The target is a thioredoxin family protein from Cognatishimia.

Target sequence: MNRRDFMLLTAAVSTVPALGYASVDYTKGLIEKHLAAGDTVYVDFKTDWCSTCRAMARRLDVLREENPAYDKHIVFIDVDFDRWGGSSLTKKWNVPSRSTHIVLKGDQELGRVYAKSSARAIGGLLDIALEAATATS

Starting antibody Fv, numbered sequentially along each chain (H: heavy, L: light; target residues have no prefix): VH: QVQLVQSGAEVKKPGASVKVSCKASGYTFTEHDIHWVRQAPGQGLEWIGKIFLLEDSTHFNQKFEDRATLTVDRSTSTVYMELSSLRSEDTAVYYCAKSFGGAMDYWGQGTTVTVSS VL: DIQMTQSPSSLSASVGDRVTITCRTSGNIDKGLAWYQQKPGKAPKLLIYNANKLEDAVPSRFSGSGSGTDYTLTISSLQPEDFATYYCQHYDGVIFTFGGGTKVEIK

Here is the predicted structure of the unmutated complex.
């Protein structure tokens, strides 16, 4: 990333986002808004203290860097489970615990991964999301 | 400064209900959960349940699910815990506590509820 | 359901002693654990959150450690004001479980 190291940082007036793969923190209604817009949403139910959650997020970041199509077609949202664990969101989608990734589109869940950080598990879920997001039928 | 101020002591007969209030101040009321925790004489802490104030959604310890109710008055930043069908075993100090994230960082002063015939 | 086993249930110590209290869990809680101090007639006070993070204004003689299923609260040099009951507590959004408590008494 010659642009990120040299040109963006030396542009002096630019507010460069933090390095890494951006996700938006969930606020009330955000997932619902994206689903209503027809977006495919990849949701990470996590807490900051959770080592399993961090391992899953690191794997997700690696896979997103390896295939830029994910960011082009998928909306990534982080849900703080300490705050939202007892909310209408987690009840609707039946998410009983942190360390859970789910993929949503419309009114349907397309898949989930619980407490696994392997490339096969996370990559499989990402590919489900990408296929749904790029389907032309 | 964060404060949680609870209503005063209650004496009840078995079979009655009790409603304890918890008035919050010094922070954005809807951004934090309010929990209820009790402590029987000489015993440890027991979690009763919580209310997520952005949505008024509640979760309870299964032990209390059929007898406990949490409600909120947003105009006064006050949460109420009602426990029905009281038994002598419900004699305890009842605490409210706020959390943002996992831990209960501020606690009310406690409300003693005594259930006796 | 996560069960919390706190040990010892009580201990006697002198001012200046190093005190260690253990909390064991029935399954991996990923450091989702707090420690509280409670003095007679008072509400609990948060000491440590997320297993090892010191709450503001808590003296540095208190520390938390552990991972997985084993967690420890340590008081490096016990002070007169530290004679109290200590509780661990696991949290996970909708799960909130307290340990049985450890009473620290003056020897």
């Amino acid at each position: 990333m010659n642009r990120r190291d040299f040109m963006l940082l030396t542009a002096a007036v630019s507010t460069v986002p933090a390095l890494g793969y951006a996700s938006v923190d969930y606020t009330k209604g955000l997932i619902e808004k994206h689903l209503a817009a027809g977006d495919t949403v990849y949701v990470d139910f996590k807490t900051d203290w959770c080592s399993t959650c961090r391992a899953m997020a690191r794997r997700l970041d690696v896979l997103r860097e390896e295939n830029p199509a994910y960011d082009k077609h998928i909306v990534f949202i982080d849900v703080d489970f300490d705050r939202w664990g007892g909310s209408s969101l987690t009840k609707k989608w039946n998410v009983p615990s942190r360390s859970t990734h789910i993929v949503l589109k419309g009114d349907q869940e397309l898949g989930r991964v619980y407490a696994k950080s392997s490339a096969r598990a996370i990559g499989g879920l990402l590919d489900i999301a990408l296929e749904a997001a790029t389907a032309t039928s | 400064q964060v404060q949680l101020v609870q209503s005063g002591a209650e004496v009840k007969k078995p079979g009655a209900s009790v409603k304890v209030s918890c008035k919050a101040s010094g922070y954005t009321f809807t951004e934090h959960d309010i929990h209820w925790v009790r402590q029987a004489p000489g015993q440890g802490l027991e979690w009763i349940g919580k209310i997520f104030l952005l949505e008024d959604s509640t979760h309870f310890n299964q032990k209390f699910e059929d007898r406990a109710t949490l409600t909120v008055d947003r105009s006064t930043s006050t949460v109420y815990m009602e426990l029905s069908s009281l038994r002598s075993e419900d004699t305890a100090v009842y605490y409210c506590a706020k959390s943002f994230g996992g831990a209960m960082d501020y606690w009310g002063q406690g409300t003693t509820v005594t259930v006796s015939s | 359901d996560i069960q919390m086993t706190q040990s010892p249930s009580s201990l006697s110590a002198s001012v200046g002693d190093r005190v260690t209290i253990t909390c064991r869990t029935s399954g991996n809680i990923d450091k989702g654990l707090a420690w509280y101090q409670q003095k007679p007639g008072k509400a609990p006070k948060l000491l440590i959150y997320n297993a090892n993070k010191l709450e503001d204004a808590v003296p540095s003689r208190f520390s938390g450690s552990g991972s997985g299923t084993d967690y420890t609260l340590t008081i490096s040099s016990l002070q007169p004001e530290d004679f109290a009951t200590y509780y661990c507590q696991h949290y996970d959004g909708v799960i909130f479980t307290f340990g049985g408590g450890t009473k620290v008494e003056i020897k």

All structures and effects described here are computational predictions, and none has been measured.

Trial 1 makes the change H:K50T in CDR-H2. The predicted effect is strongly negative. H:Lys50 has no persistent contact with the target, yet with threonine the complex can no longer be modelled reliably. The contacts do not explain this, although the long lysine side chain may support neighbouring binder residues. The starting design remains the baseline.

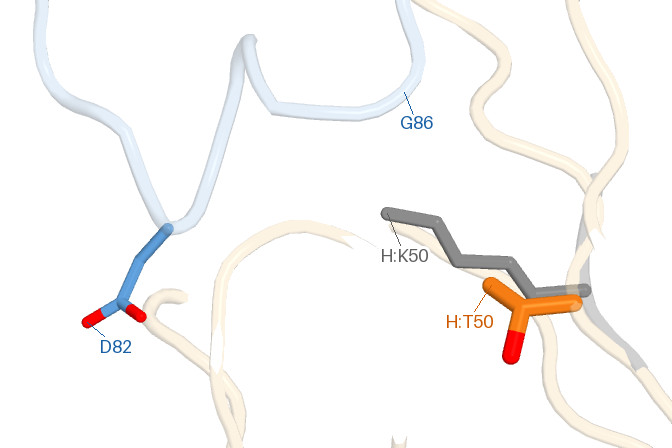
H:K50T near Asp82 and Gly86, overlaid on the baseline pose, with the old side chain gray, the new one orange and target residues blue. Throughout, dashed lines are the polar contacts of just the one model drawn; the description keeps to bonds found in a majority of the models.

Trial 2 introduces L:D92S in CDR-L3, with a positive predicted effect. L:Asp92 lies against Arg98 and forms a salt bridge with it, whereas serine hydrogen-bonds to Ser97 and Arg98 through its own backbone. L:Val94 also gains a main-chain hydrogen bond with Pro96, H:Phe52 meets Gly86, and H:Ser57 meets Ser87. The smaller residue may let CDR-L3 settle along the target loop, making up for the lost charge pair. This variant becomes the baseline.

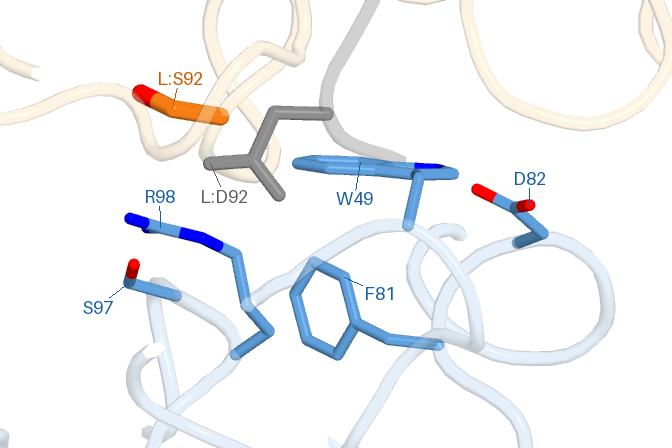
L:D92S with Trp49, Phe81, Asp82, Ser97 and Arg98.

Trial 3 tests L:G32Y in CDR-L1. The predicted effect is large and negative. L:Gly32 only grazes Trp49, and the tyrosine variant has no dependable placement on the target. A plausible reading is that glycine leaves room for the indole of Trp49, room that a phenol ring would fill. The change is discarded.

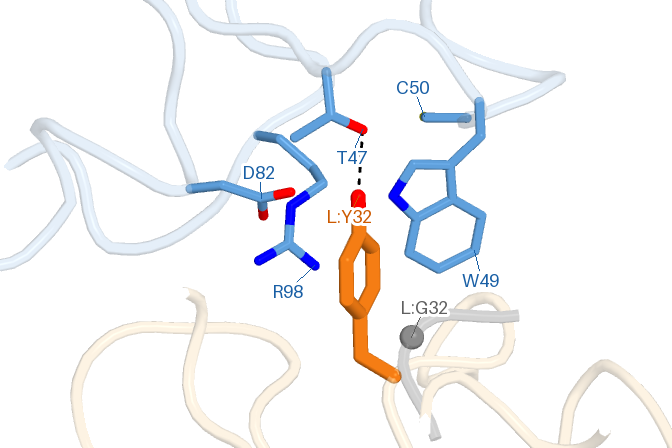
L:G32Y with Thr47, Trp49, Cys50, Asp82 and Arg98.

In trial 4, L:N50G in CDR-L2 has a strongly negative predicted effect. L:Asn50 rests against Trp49, but glycine keeps no lasting contact with the target. A new contact between H:Phe100 and Asp82 does not compensate. Removing the side chain probably takes away part of the surface that holds Trp49, so the asparagine stays.

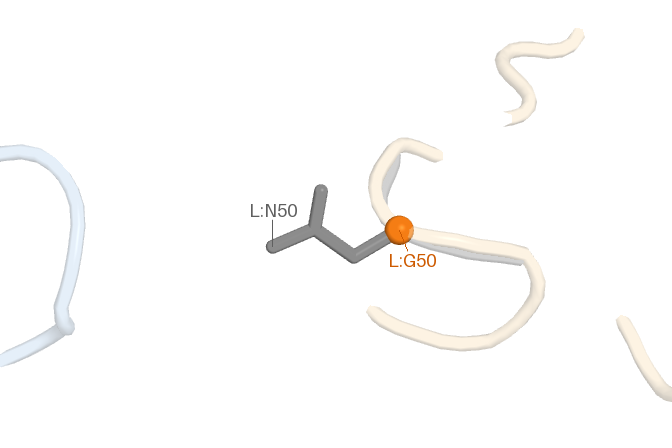
L:N50G, with the baseline binder overlaid on the new pose and no target residue close enough to be drawn.

Trial 5 combines H:F52Y in CDR-H2 with L:S92Y, and the predicted effect is sharply negative. H:Tyr52 keeps the phenylalanine's contacts with Trp84, Gly86 and Ser87 and hydrogen-bonds to the backbone of Arg83. L:Tyr92 covers Ser97 and Arg98 and bonds to Arg98 and Ser99, while L:Tyr91 gains a backbone bond to Arg98. However, the salt bridge from L:Asp30 to Arg98 disappears. The added contacts do not account for so poor a result, and neither tyrosine can be singled out. Both are dropped.

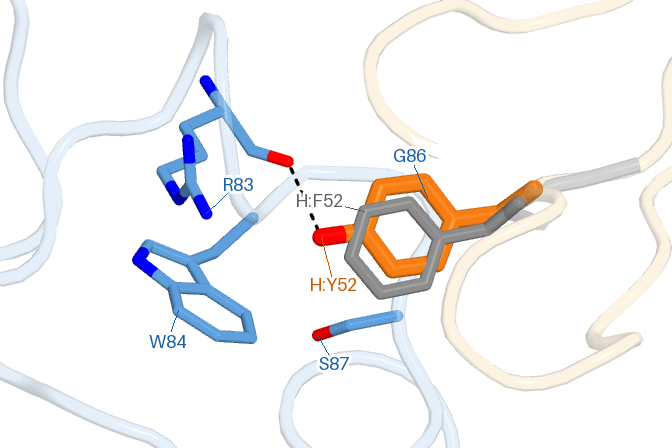
H:F52Y with Arg83, Trp84, Gly86 and Ser87.

Trial 6 pairs H:E55D in CDR-H2 with L:D30N in CDR-L1. Their predicted effect is strongly negative. In the baseline, H:Glu55 contacts Lys28 and Ser87 and hydrogen-bonds to Ser88, while L:Asp30 bonds to Ser51 and Thr52 and pairs with Arg98. The variant yields no trustworthy complex. Ser51 and Thr52 begin a helix, a site that generally favors a negative charge, so the neutral amide is a reasonable suspect, though it is not tested alone. The baseline stands.

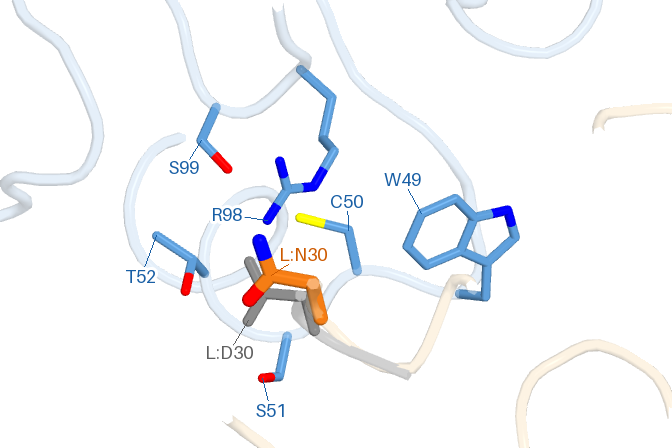
L:D30N overlaid on the baseline pose, with Cys50, Ser51, Thr52 and Arg98 among the target residues shown.

Trial 7 applies L:D30G and L:S92A, for a heavily negative predicted effect. The model again fails to place the binder with any certainty. Glycine removes the carboxylate that engages Ser51, Thr52 and Arg98. Alanine could in principle keep the backbone bonds that L:Ser92 makes to Ser97 and Arg98, which points suspicion toward L:D30G without settling the matter. Neither change is kept.

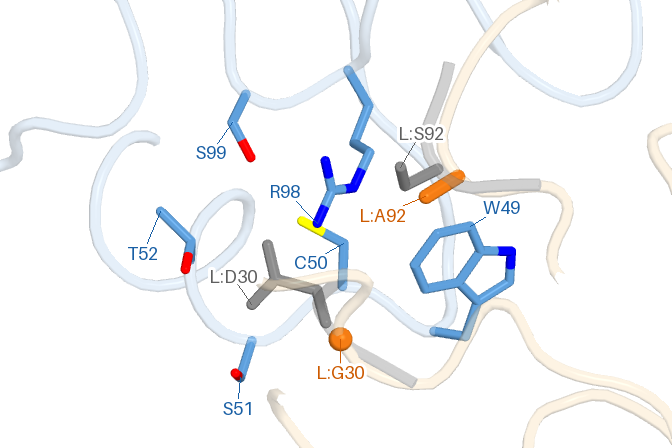
L:D30G and L:S92A with Trp49, Cys50, Ser51, Thr52, Arg98 and Ser99.

Trial 8 makes H:E55D and H:S57G, both in CDR-H2. The predicted effect is essentially neutral. The shorter aspartate no longer reaches Lys28 but preserves the Ser87 contact and the hydrogen bonds to the side chain and backbone of Ser88. H:Gly57 only skims Gly86 to Ser88, where serine sat against Ser87, and H:Thr58 gains a hydrogen bond to Lys91. Either acid thus appears able to serve Ser88, which strengthens the suspicion of L:D30N in trial 6. The baseline is unchanged.

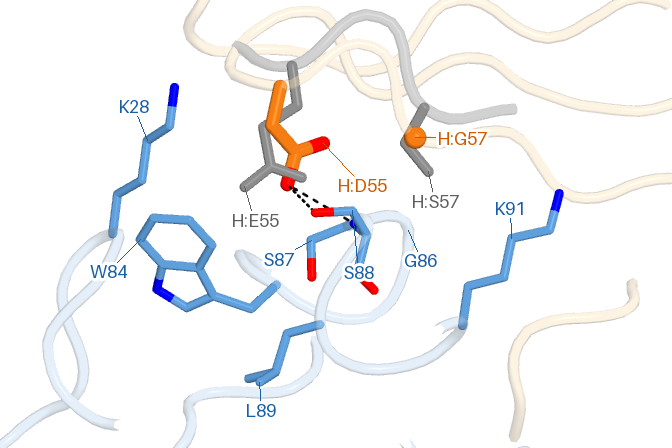
H:E55D and H:S57G with Lys28, Gly86, Ser87, Ser88 and Lys91.

Trial 9 joins H:E55D to L:V94W in CDR-L3, and the predicted effect is positive. H:Asp55 again holds Ser88. L:Val94 contacts Phe81, Gly85 and Pro96, whereas tryptophan spreads across Thr90, Lys91, Asn94, Val95 and Pro96 and hydrogen-bonds to Thr90 and the Gly85 backbone. H:Leu54 gains a backbone bond to Lys28, L:Ile29 gains one to Arg98, and H:Phe100 meets Asp82. In exchange, L:Asp30 loses its salt bridge and L:Ser92 its backbone bonds. The indole, a broad surface with a hydrogen-bond donor, is the likelier source of the gain, although it is not isolated. Both changes enter the baseline.

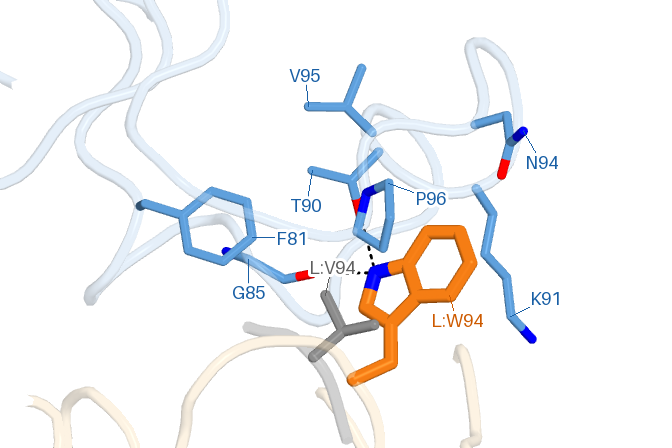
L:V94W with Phe81, Gly85, Thr90, Lys91, Asn94, Val95 and Pro96.

Trial 10 alters CDR-H2 with H:F52Y, H:L54T and H:S57T. The predicted effect is large and negative. H:Tyr52 bonds to the Arg83 backbone but gives up the phenylalanine's packing against Arg83 and Trp84. H:Thr54 loses the leucine's contacts with the same residues and only brushes Lys28. H:Thr57 retains the serine's interactions and adds Lys91, while H:His59 leaves Gly86. Loss of nonpolar cover over Arg83 and Trp84 is a likely cause, and the set is rejected.

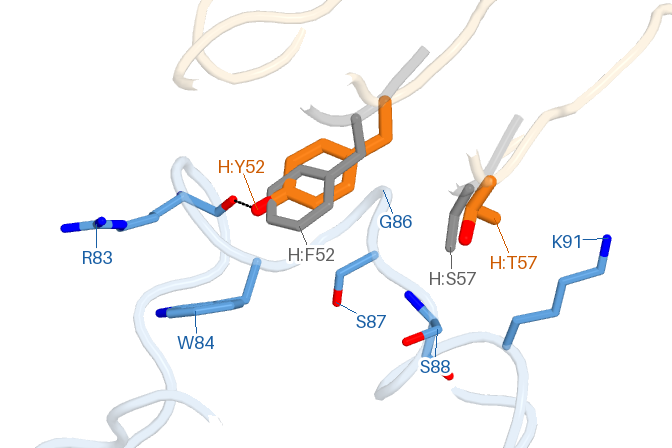
H:F52Y and H:S57T with Arg83, Trp84, Gly86, Ser87, Ser88 and Lys91.

For trial 11, the changes are L:D30L and L:Y91W, the latter in CDR-L3, and the predicted effect is strongly negative. Leucine reaches Tyr114 and keeps a backbone bond to Arg98, but cannot reproduce the aspartate's bonds to Ser51 and Thr52. L:Trp91 loses the tyrosine's contact with Trp49 and its backbone bond to Arg98. CDR-H2 also loses contacts with Ser87, Ser88 and Lys91, despite new bonds from H:Ser57 to Gly86 and L:Gly93 to Pro96. Either change could be responsible, and neither is retained.

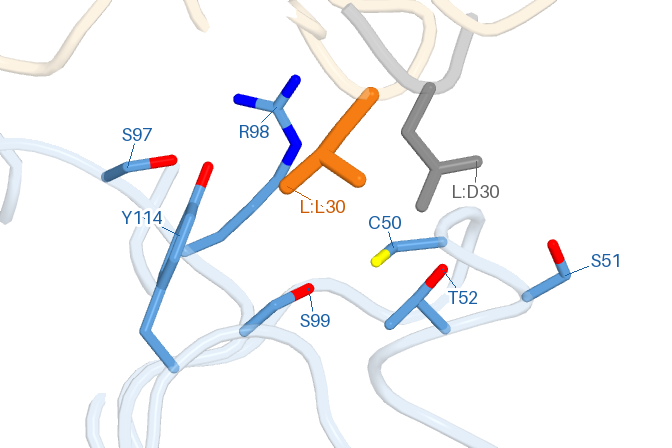
L:D30L with Cys50, Ser51, Thr52, Arg98 and Tyr114.

Trial 12 tests L:E55Q in CDR-L2, which has a negligible predicted effect. Neither glutamate nor glutamine makes a sustained contact with the target, so the charge here seems to matter little. The baseline keeps its glutamate.

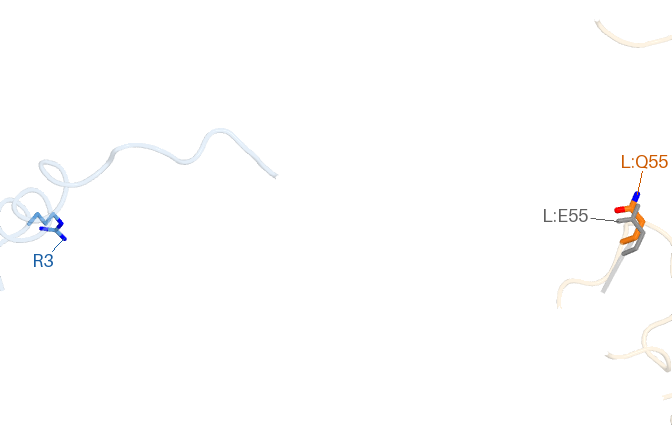
L:E55Q with Arg3.

Trial 13 combines H:S57A with L:S92D. The predicted effect is close to neutral. Alanine lies against Ser87 and Ser88 but lacks the serine's bond to the Ser88 backbone. L:Asp92 restores a salt bridge with Arg98, which serine scarcely reaches in this baseline, and hydrogen-bonds to Ser97 and the Arg98 backbone. Contacts also appear at Lys28, Thr52 and Gly86. Gains and losses may cancel, but a charge pair at L:92 again brings no evident advantage. The baseline stays.

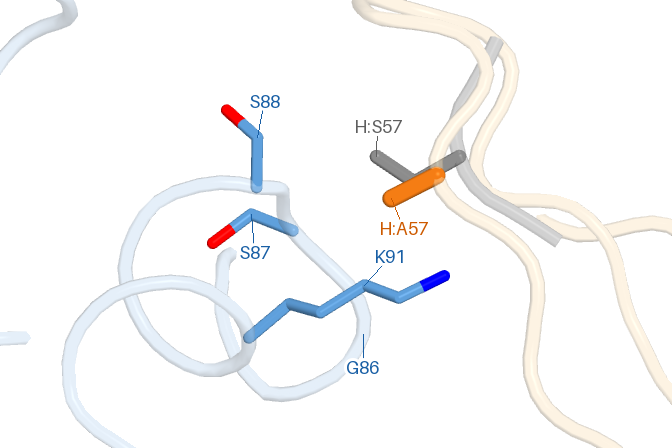
H:S57A with Gly86, Ser87, Ser88 and Lys91.

In trial 14, L:N50S and L:S92T together have a negative predicted effect. L:Ser50 still contacts Trp49, though with a smaller side chain than asparagine. L:Thr92 gains a hydrogen bond to Arg98, while neighbouring L:Tyr91 loses its backbone bond to that residue. Thinner cover of Trp49 would fit trial 4, but the branched threonine could equally disturb CDR-L3. Both changes are set aside.

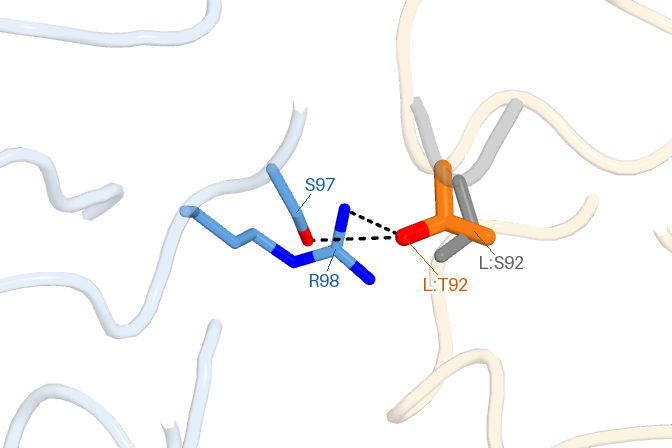
L:S92T with Ser97 and Arg98.

Trial 15 makes L:K31Y in CDR-L1, and the predicted effect is negative. Lysine and tyrosine both lie against Trp49, so the differences arise elsewhere. L:Trp94 loses its hydrogen bonds to Gly85 and Thr90, and H:Leu54 its bond to Lys28, while L:Gly93 gains a main-chain bond with Pro96. The ring may shift the binder enough to loosen these distant contacts. The baseline is retained.

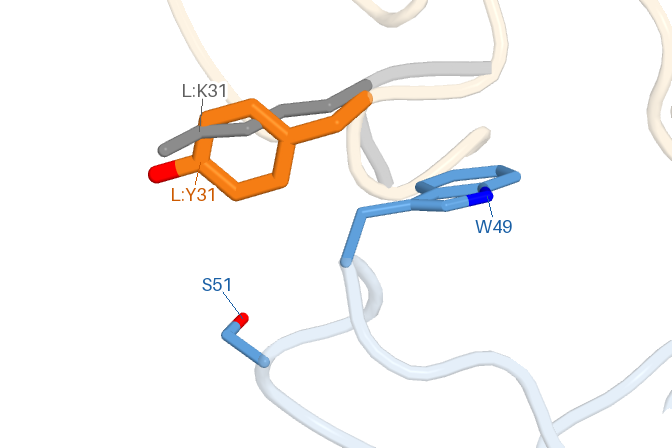
L:K31Y with Trp49 and Ser51.

Trial 16 brings together H:S57A, H:F100R in CDR-H3, and L:K31Y. The predicted effect is positive. H:Ala57 keeps the Ser87 contact without the bond to Ser88, and L:Tyr31 takes the lysine's place against Trp49. H:Phe100 rests on Asp82 and Arg83, whereas arginine has no stable contact, and H:Gly101 loses its main-chain bond with Asp82. These contacts do not explain the improvement. L:K31Y was unfavorable alone and H:S57A belonged to a neutral pair, so the gain may come from the arginine or from the combination. All three changes are carried forward.

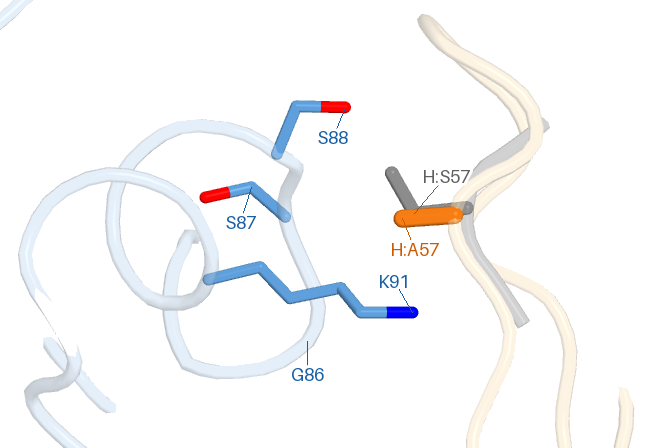
H:S57A beside Gly86, Ser87, Ser88 and Lys91.

The best design overall is that of trial 16. It carries H:E55D, H:S57A, H:F100R, L:K31Y, L:D92S and L:V94W, and its confidently modelled interface is predicted to be far better than that of the starting design.

Final sequence: VH: QVQLVQSGAEVKKPGASVKVSCKASGYTFTEHDIHWVRQAPGQGLEWIGKIFLLDDATHFNQKFEDRATLTVDRSTSTVYMELSSLRSEDTAVYYCAKSRGGAMDYWGQGTTVTVSS VL: DIQMTQSPSSLSASVGDRVTITCRTSGNIDYGLAWYQQKPGKAPKLLIYNANKLEDAVPSRFSGSGSGTDYTLTISSLQPEDFATYYCQHYSGWIFTFGGGTKVEIK

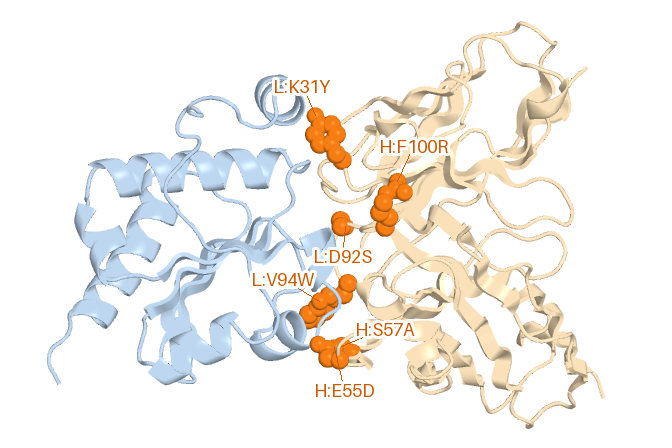
The final complex, with the target pale blue, the binder pale orange and side chains that differ from the start as orange spheres.

Around target Trp49, the predictions favor L:Asn50 and L:Tyr91 as packing partners, with glycine leaving space at L:32. At Ser51 and Thr52 they favor the hydrogen-bonding carboxylate of L:Asp30, since every variant replacing it fares far worse, although always alongside another change. The segment from Thr90 to Pro96 suits a large aromatic donor, L:Trp94, while Ser97 and Arg98 are held mainly by the binder's backbone, and a small serine suffices at L:92. On the heavy chain, the predictions favor nonpolar H:Phe52 and H:Leu54 over Trp84 and its neighbours, an acid at H:55 for Ser88, and a small residue at H:57 beside Ser87.

The predictions disfavor bulk at L:32, trimming L:Asn50, polar replacements over Trp84, and threonine in place of H:Lys50, despite that lysine's lack of steady contacts. L:Tyr31 is supported only in company with H:Ala57 and H:Arg100. Additional hydrogen bonds or salt bridges do not by themselves improve the predicted interface.